# Supplementary Note: Side-Chain Swaps in a Helical Minibinder Facing Ribosomal Protein bL21

Target, large ribosomal subunit protein bL21 from Bacillota: MYAIIKTGGKQYKAEVGEAIYVEKLDADEGKQVTFDEVIMVAGEGDAKIGTPTVKGATVTGKVEKQGREKKVVTYKYKPKKHSHQKKGHRQPYTKVVIDAINA

Starting binder, an 83-residue minibinder: GLVNRIKRELKRALEEGVEEYMSNEDGKERIVNLIMDIIEAIQGGGLTKSDARELISLLEKMDAEKYKKEINIMKMLLRKVIQ

Predicted structure:
Amino acid sequence: MYAIIKTGGKQYKAEVGEAIYVEKLDADEGKQVTFDEVIMVAGEGDAKIGTPTVKGATVTGKVEKQGREKKVVTYKYKPKKHSHQKKGHRQPYTKVVIDAINA
Amino acid sequence: GLVNRIKRELKRALEEGVEEYMSNEDGKERIVNLIMDIIEAIQGGGLTKSDARELISLLEKMDAEKYKKEINIMKMLLRKVIQ
């Protein structure tokens, strides 16, 4: 069984026991989070497809890590390193391990 | 763009043989990615009724028992665009 959720303007496949790397959430590591924009639930029985969301459906998970994407090394196209370079700019993310799909 | 990528991937699946396309280690991920791309195209407004009819026609040709549910999901999503 899996769900497709939307959070931070992006879609993610959610399966219980698997991790997703979503746009940063304001939640401490170890806290439970709930995703209420569930687009689809499938994989067991009849598929539930949202219009645009599956009403009453949620996906829950636990925040495992607050992190940042790996730094992109771009030596040659940073012509103003000191004055205009954004040091260590990497997109923040939240690693969430899915613990339930409630549909 | 996104619609052309979806068309290309479905045509590739038909050319390779749908069971072969879906049988490798990535098969489930590939089909879920197609579903997600279709959803994104619909929500983004770039998928025309003509595009939806073409994609449904391609999906009707797919004969893969293993992923029949996912093929039906894609057809259901696209039919809503036409209606």
């Amino acid at each position: 069984m899996y769900a497709i959720i939307k959070t931070g303007g992006k879609q993610y496949k959610a399966e219980v026991g698997e991790a997703i790397y979503v746009e940063k959430l304001d939640a401490d590591e170890g806290k439970q989070v709930t995703f209420d924009e569930v687009i689809m639930v499938a994989g067991e029985g009849d598929a539930k497809i949202g219009t645009p969301t599956v009403k009453g459906a949620t996906v829950t998970g636990k925040v495992e890590k607050q992190g940042r994407e790996k730094k992109v090394v771009t030596y040659k196209y940073k012509p103003k390193k000191h004055s205009h370079q954004k040091k260590g700019h990497r997109q923040p993310y939240t690693k969430v391990v899915i613990d339930a799909i409630n549909a | 763009g996104l619609v052309n990528r979806i068309k290309r991937e479905l045509k590739r699946a038909l050319e390779e043989g749908v069971e072969e396309y879906m049988s490798n280690e990535d098969g489930k991920e590939r089909i879920v990615n197609l579903i997600m791309d279709i959803i994104e195209a619909i929500q983004g407004g770039g998928l025309t009724k003509s595009d939806a009819r073409e994609l449904i026609s391609l999906l009707e040709k797919m004969d893969a028992e293993k992923y029949k549910k996912e093929i039906n999901i894609m057809k259901m999503l696209l039919r809503k665009v036409i209606q």

## The site and the starting contacts

The binder lays two of its helices, helix 3 and helix 5, against a mostly stranded surface of the target. From helix 3, binder Lys28 covers the target's Tyr2 and forms a salt bridge with its Glu15. Binder Val32 rests on target Tyr2 and Lys13, Ile35 on Met40, and Ile39 on the target's own Ile39. Binder Met36 sits against target Ile4 and Gln11 and also makes a backbone hydrogen bond to Gln11, while Gln43 hydrogen-bonds to target Lys6. From helix 5, binder Ile73 covers target Met40, Ala47 and Ile49, and Met76 also reaches Ile49.

Every structure and binding outcome described here is a computer estimate drawn from predicted interfaces; nothing has been measured. Each design is compared with the parent, meaning the best design so far.

## Helix 3 and its partner Ile73

The first design combines three swaps in the binder: isoleucine 35 to leucine, glutamine 43 to glutamate and isoleucine 73 to leucine. It is predicted to bind more weakly, so the starting binder remains the parent. Leu35 keeps target Met40 and adds Ile4, Glu43 replaces a hydrogen bond to target Lys6 with a salt bridge, and Leu73 keeps all three of its neighbors. The contacts do not explain the loss.

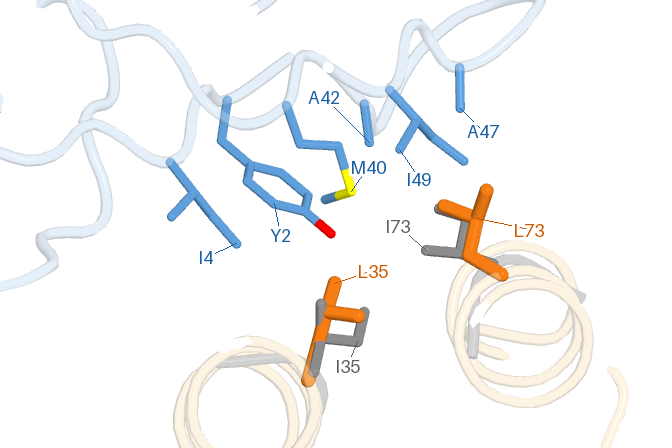
Isoleucine 73 to leucine and isoleucine 35 to leucine, with the old side chains gray, the new ones orange and target residues including Tyr2, Ile4, Met40, Ala47 and Ile49 blue. Here and below, any dashes link polar atoms that lie close in one sampled model; the text follows the consensus of the predictions, so the two can differ.

Next come lysine 28 to phenylalanine and glutamate 40 to lysine on helix 3, with lysine 80 to arginine on helix 5. Computed binding goes down, and the parent stands. Phe28 leaves target Tyr2 and Glu15 for Lys13, and the binder shifts in its pose. Val32 loses Tyr2 and Lys13, and Met36 loses its backbone hydrogen bond to Gln11. Residues 40 and 80 have only slight contacts before the change, and little or none after it. One likely factor is that phenylalanine, having no charge, cannot replace lysine's salt bridge.

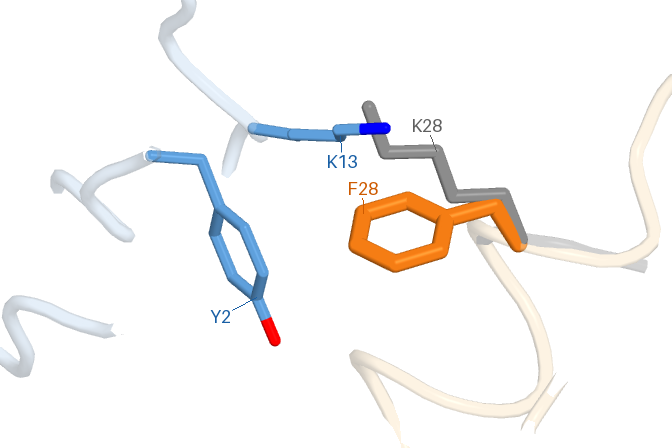
Lysine 28 to phenylalanine, shown with target Tyr2 and Lys13.

Another design carries lysine 28 to methionine and isoleucine 35 to valine, both on helix 3. It is predicted to bind much more weakly, and the parent is unchanged. In the parent, Lys28 serves target Tyr2 and Glu15 while Ile35 covers Met40. The model finds no reliable placement for the new design, so its contacts cannot be read. Methionine lacks lysine's charge and valine is smaller than isoleucine, which may both matter, but the two effects cannot be separated.

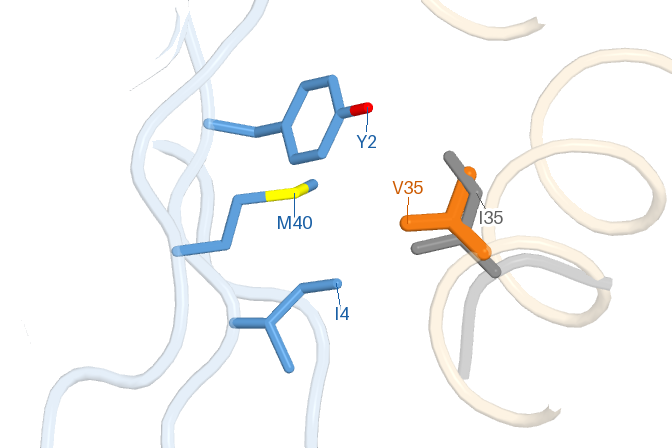
Isoleucine 35 to valine, shown with target Tyr2, Ile4 and Met40.

The following pair is isoleucine 39 to serine and glutamate 40 to threonine. The design is expected to hurt binding badly and is not carried forward. Binder Ile39 covers the target's Ile39 in the parent, whereas Glu40 only grazes Gln11. Again no dependable pose emerges. Small, polar serine probably makes a poor partner for a greasy isoleucine, though the threonine swap cannot be excluded as a cause.

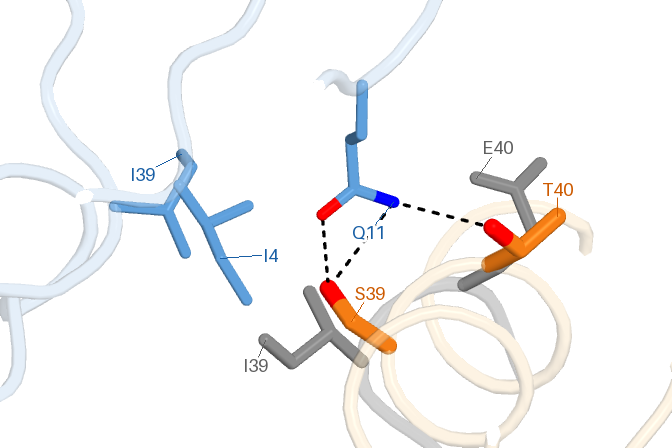
Isoleucine 39 to serine and glutamate 40 to threonine, shown with target Ile4, Gln11 and Ile39.

## Helix 5 beside the Gly43 to Asp46 stretch

Here isoleucine 39 to serine returns, joined by two helix 5 swaps, lysine 69 to glutamine and lysine 80 to tyrosine. The design is predicted to bind more weakly, and the parent holds. Ser39 keeps only light contact with target Gln11 and Ile39. Meanwhile Gln69 gains side-chain hydrogen bonds to the backbone of target Gly43 and Gly45, Tyr80 settles on Thr51, and Leu77 reaches Ile49. These gains do not make up the deficit, perhaps because serine gives up so much nonpolar surface.

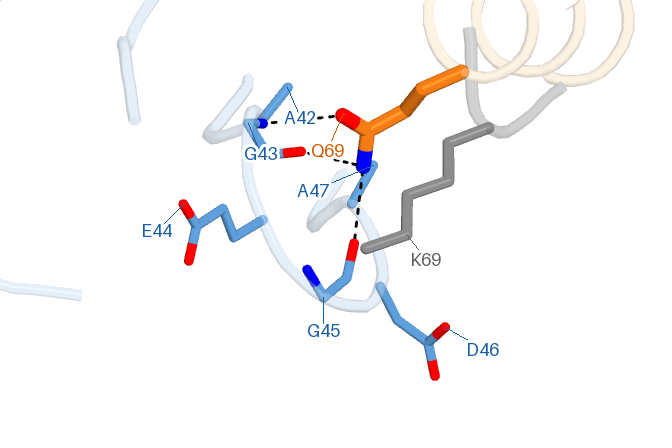
Lysine 69 to glutamine, shown with target residues from Ala42 to Ala47.

The next three swaps are asparagine 24 to aspartate and alanine 64 to serine, both in loops away from the target, and methionine 76 to lysine on helix 5. Computed binding goes up, and this design becomes the new parent. Lys76 still lies against target Ile49, plausibly through the carbon portion of its long side chain. The salt bridge between binder Lys28 and target Glu15 disappears, so that contact is evidently not essential to the prediction. Nothing in the contacts shows where the gain comes from, and no one swap can claim it.

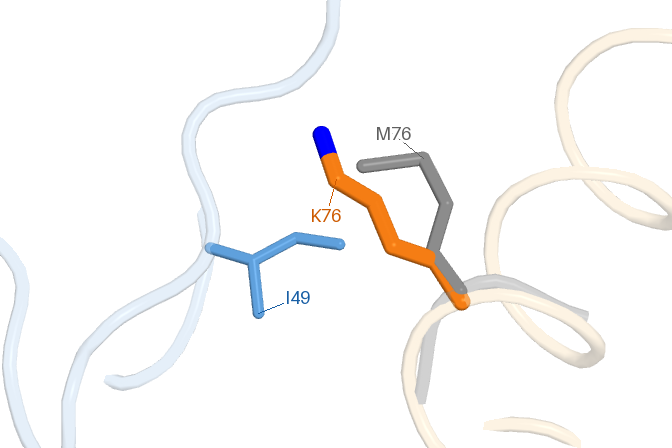
Methionine 76 to lysine, shown with target Ile49.

On this parent, isoleucine 39 becomes glutamine and lysine 69 becomes arginine. The pair is predicted to impair binding severely, and the parent stays. Gln39 has only loose contacts with target Gln11, Ile39, Met40 and Ile49. Arg69 hydrogen-bonds to the backbone of Gly43 alone, where the parent's Lys69 also reaches Glu44 and Gly45. Lys28 regains its salt bridge with Glu15, but Gln43 loses Lys6. A polar side chain at position 39 is probably a poor match for target Ile39, although the arginine may contribute.

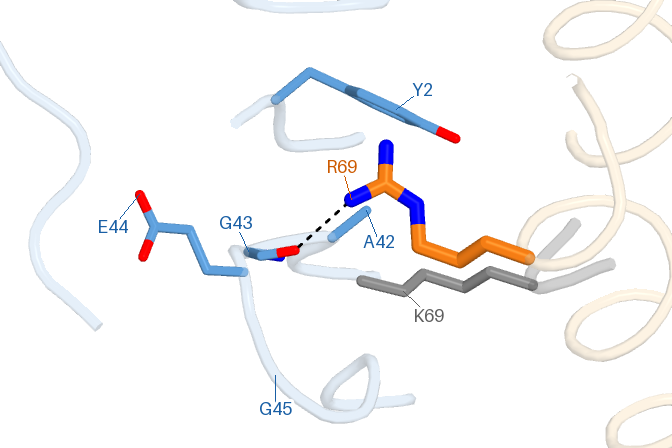
Lysine 69 to arginine, shown with target Tyr2, Ala42, Gly43, Glu44 and Gly45.

Position 69 changes again, lysine to leucine, together with leucine 58 to tyrosine on helix 4. This design is predicted to bind much more tightly and takes over as the parent. Tyr58, like Leu58, has no lasting contact with the target. Leu69 gives up the hydrogen bonds to the backbone of Gly43, Glu44 and Gly45 and instead lies against Gly45 and Asp46. Val32 gains Ile4, while Ile35 loses Met40. Leucine's nonpolar side chain may suit close packing here better than lysine's charged one, but the tyrosine could share the credit.

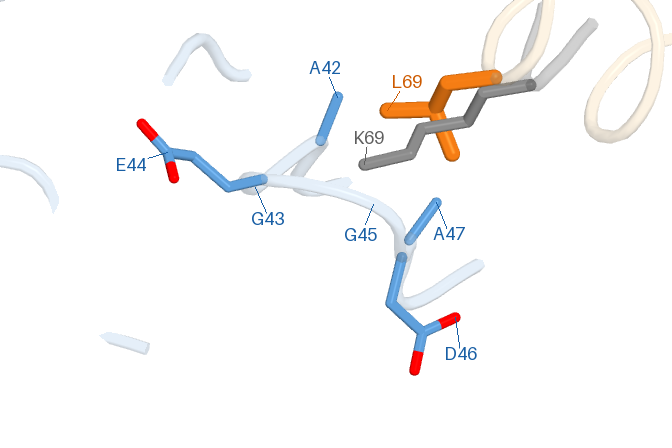
Lysine 69 to leucine, shown with target residues from Ala42 to Ala47.

## Ile73 and the polar edges

Two helix 5 swaps follow: isoleucine 73 to valine and lysine 80 to isoleucine. Binding is predicted to weaken, and the parent is kept. Val73 holds on to target Met40 but exchanges Ala47 for Ile49, and Ile80 loses the light contacts Lys80 had with Ile49 and Thr51. Valine's smaller side chain may fill the space less well.

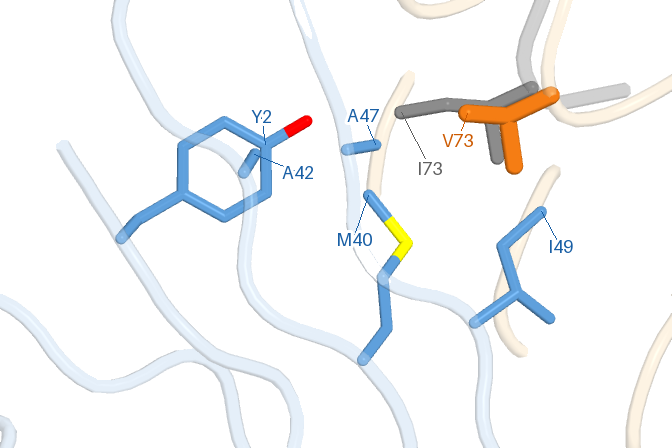
Isoleucine 73 to valine, shown with target Tyr2, Met40, Ala42, Ala47 and Ile49.

Now helix 3 exchanges two polar residues for nonpolar ones, glutamate 29 to valine and glutamine 43 to methionine. Computed binding falls sharply, leaving the parent in place. Val29 loses the salt bridge with target Lys13, and Met43 only brushes Lys6, where Gln43 had a hydrogen bond. Both new side chains lack the polar groups that lysine partners favor, a likely reason for the drop. Val32 also loses Ile4 and Leu69 loses Asp46, while Ile35 gains Met40.

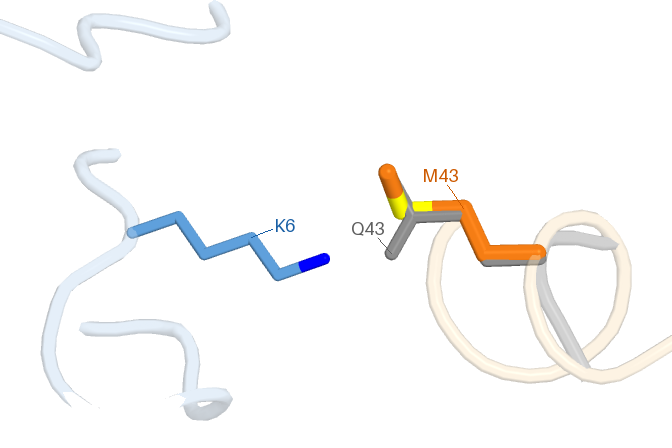
Glutamine 43 to methionine, shown with target Lys6.

Methionine 36 to valine is paired with isoleucine 73 to valine. The design is predicted to bind far more weakly and does not replace the parent. Val36 keeps target Gln11 but loses Ile4, Tyr12 and the backbone hydrogen bond to Gln11; Val73 keeps Met40 but loses Ala47. The pose moves, and Glu29 loses its salt bridge with Lys13. New contacts from Val32 and Ile35 do not compensate. Both swaps shorten a nonpolar side chain, which probably leaves the surface less well covered.

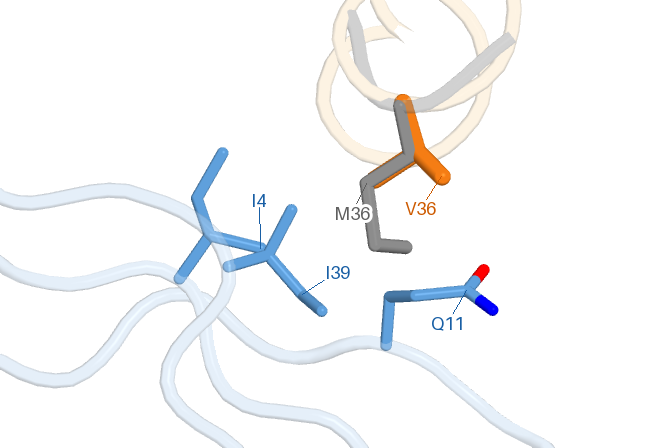
Methionine 36 to valine, shown with target Ile4, Gln11 and Ile39.

With glutamate 70 to aspartate, isoleucine 73 to valine appears once more. The outcome is much weaker predicted binding, and the parent remains. Asp70 keeps the hydrogen bond to target Tyr2 and adds a salt bridge with Lys13, yet Glu29 loses its own salt bridge there. Val73 loses Ala47, and in the shifted pose Met36 leaves Ile4. Aspartate is shorter than glutamate and valine smaller than isoleucine, so the binder may have to move to keep its contacts.

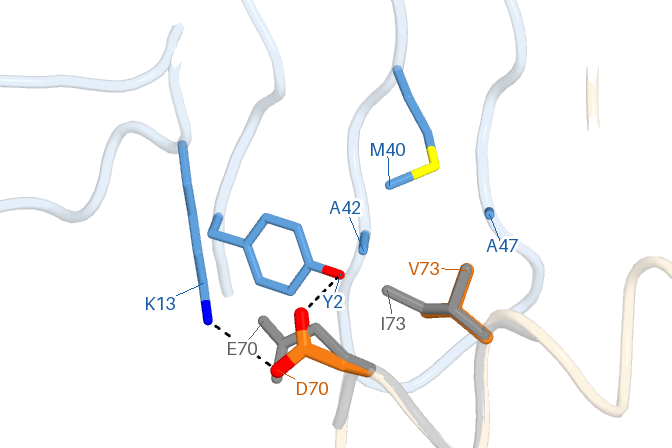
Isoleucine 73 to valine and glutamate 70 to aspartate, shown with target Tyr2, Lys13, Met40, Ala42 and Ala47.

## Met36, Leu69 and their surroundings

One swap on each helix comes next, methionine 36 to isoleucine and leucine 69 to aspartate. Together they are predicted to weaken binding greatly, and the parent stands. Ile36 keeps target Ile4 but loses Gln11, Tyr12 and the backbone hydrogen bond. Asp69 loses Gly45 and Asp46, probably in part because two negative charges repel.

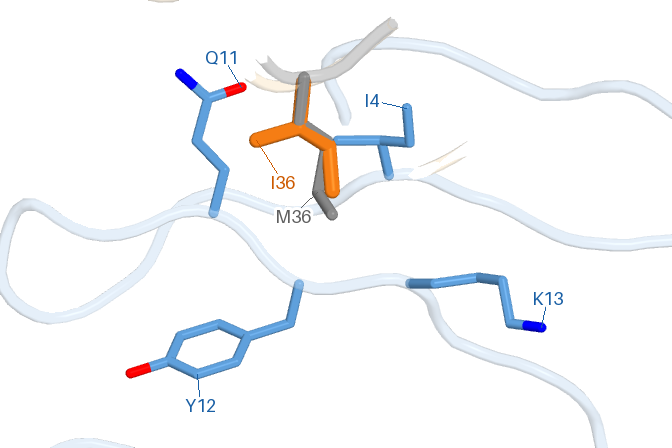
Methionine 36 to isoleucine, shown with target Ile4, Gln11, Tyr12 and Lys13.

In helix 3, isoleucine 35 turns into arginine and isoleucine 39 into proline. This is expected to hurt binding severely, so the parent does not change. Ile35 has light contacts with target Tyr2, Ile4 and Met40, and Ile39 covers Gln11 and Ile39. The new design has no trustworthy pose. Proline tends to disrupt helices, a likely problem in itself, while arginine places charge in a nonpolar area.

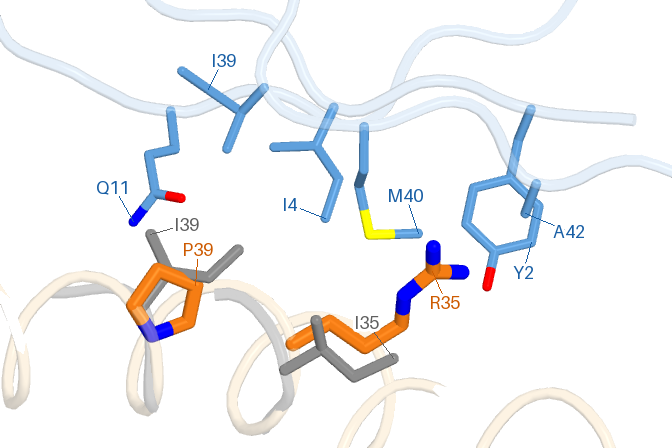
Isoleucine 39 to proline and isoleucine 35 to arginine, shown with target Tyr2, Ile4, Gln11, Ile39, Met40 and Ala42.

Glutamate 40 to phenylalanine joins lysine 76 to arginine. Predicted binding drops steeply, and the parent is retained. Phe40 touches target Gln11 as lightly as Glu40 did. Arg76 keeps Ile49 and even gains a side-chain hydrogen bond to the backbone of Ala47. The losses lie elsewhere: Val32 from Ile4, Gln43 from Lys6 and Leu69 from Asp46. Why these swaps disturb those contacts is not clear.

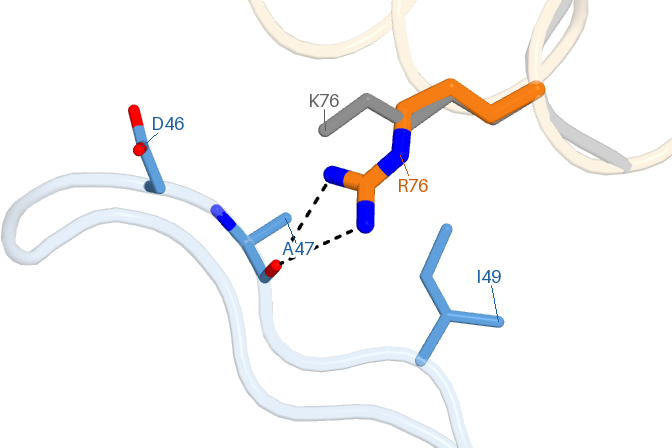
Lysine 76 to arginine, shown with target Asp46, Ala47 and Ile49.

Finally, glutamate 9 to isoleucine on helix 1, which does not contact the target, accompanies leucine 69 to aspartate. The design is predicted to bind much more weakly and is not carried forward. Asp69 again loses target Gly45 and Asp46, Val32 loses Ile4, and Glu70 loses its hydrogen bond to Tyr2. Like charges at binder Asp69 and target Asp46 offer a plausible reason.

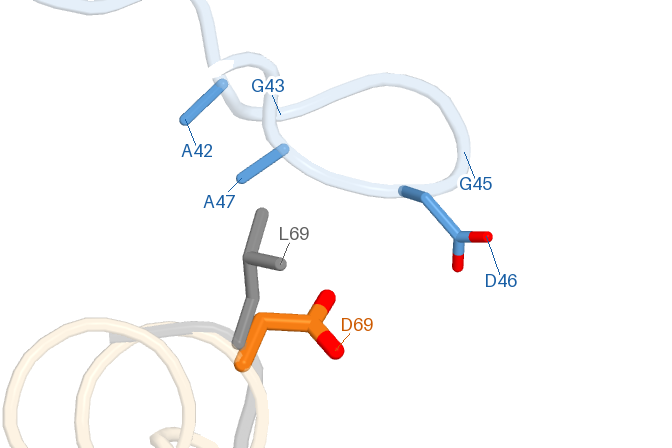
Leucine 69 to aspartate, shown with target Ala42, Gly43, Gly45, Asp46 and Ala47.

## The best design

The best design overall is the parent that carries aspartate 24, tyrosine 58, serine 64, leucine 69 and lysine 76. It is predicted to bind far more tightly than the starting binder, with a confidently modelled interface.

Best binder: GLVNRIKRELKRALEEGVEEYMSDEDGKERIVNLIMDIIEAIQGGGLTKSDARELISYLEKMDSEKYKLEINIMKKLLRKVIQ

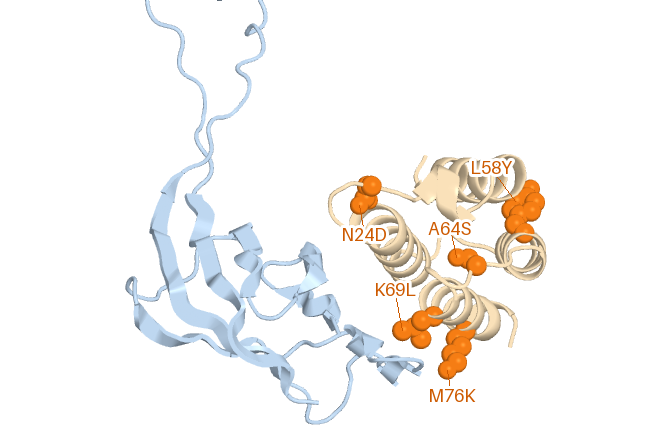
The whole final complex, with the target pale blue, the binder pale orange and the side chains that differ from the start shown as orange spheres.

## What this target wants from a binder

The predictions favor a nonpolar stripe along helix 3. Val32, Met36 and Ile39 cover target Tyr2, Ile4, Gln11, Tyr12, Lys13 and Ile39. Position 36 favors methionine over the branched valine or isoleucine, and position 39 favors isoleucine over serine, glutamine or proline, though every test included a second swap.

Polar residues belong at the edges: Glu29 for target Lys13, Gln43 for Lys6 and Glu70 for Tyr2. Matching charge is not enough, since glutamate at 43 makes a salt bridge in a design that still loses ground.

On helix 5, position 69 favors leucine beside Gly45 and Asp46. Glutamine and arginine accompany weaker predictions despite their hydrogen bonds, and aspartate does so twice. Isoleucine suits position 73, against Met40 and Ala47, better than leucine or valine in the combinations tried. Lysine at 76 keeps Ile49 covered and appears in the best design, but its own share of the gain is unknown.

The things to avoid are polar side chains facing target Ile39, negative charge beside Asp46, and trimmed side chains at positions 36 and 73. A new hydrogen bond or salt bridge is a poor trade, in these predictions, if the rest of the interface slips.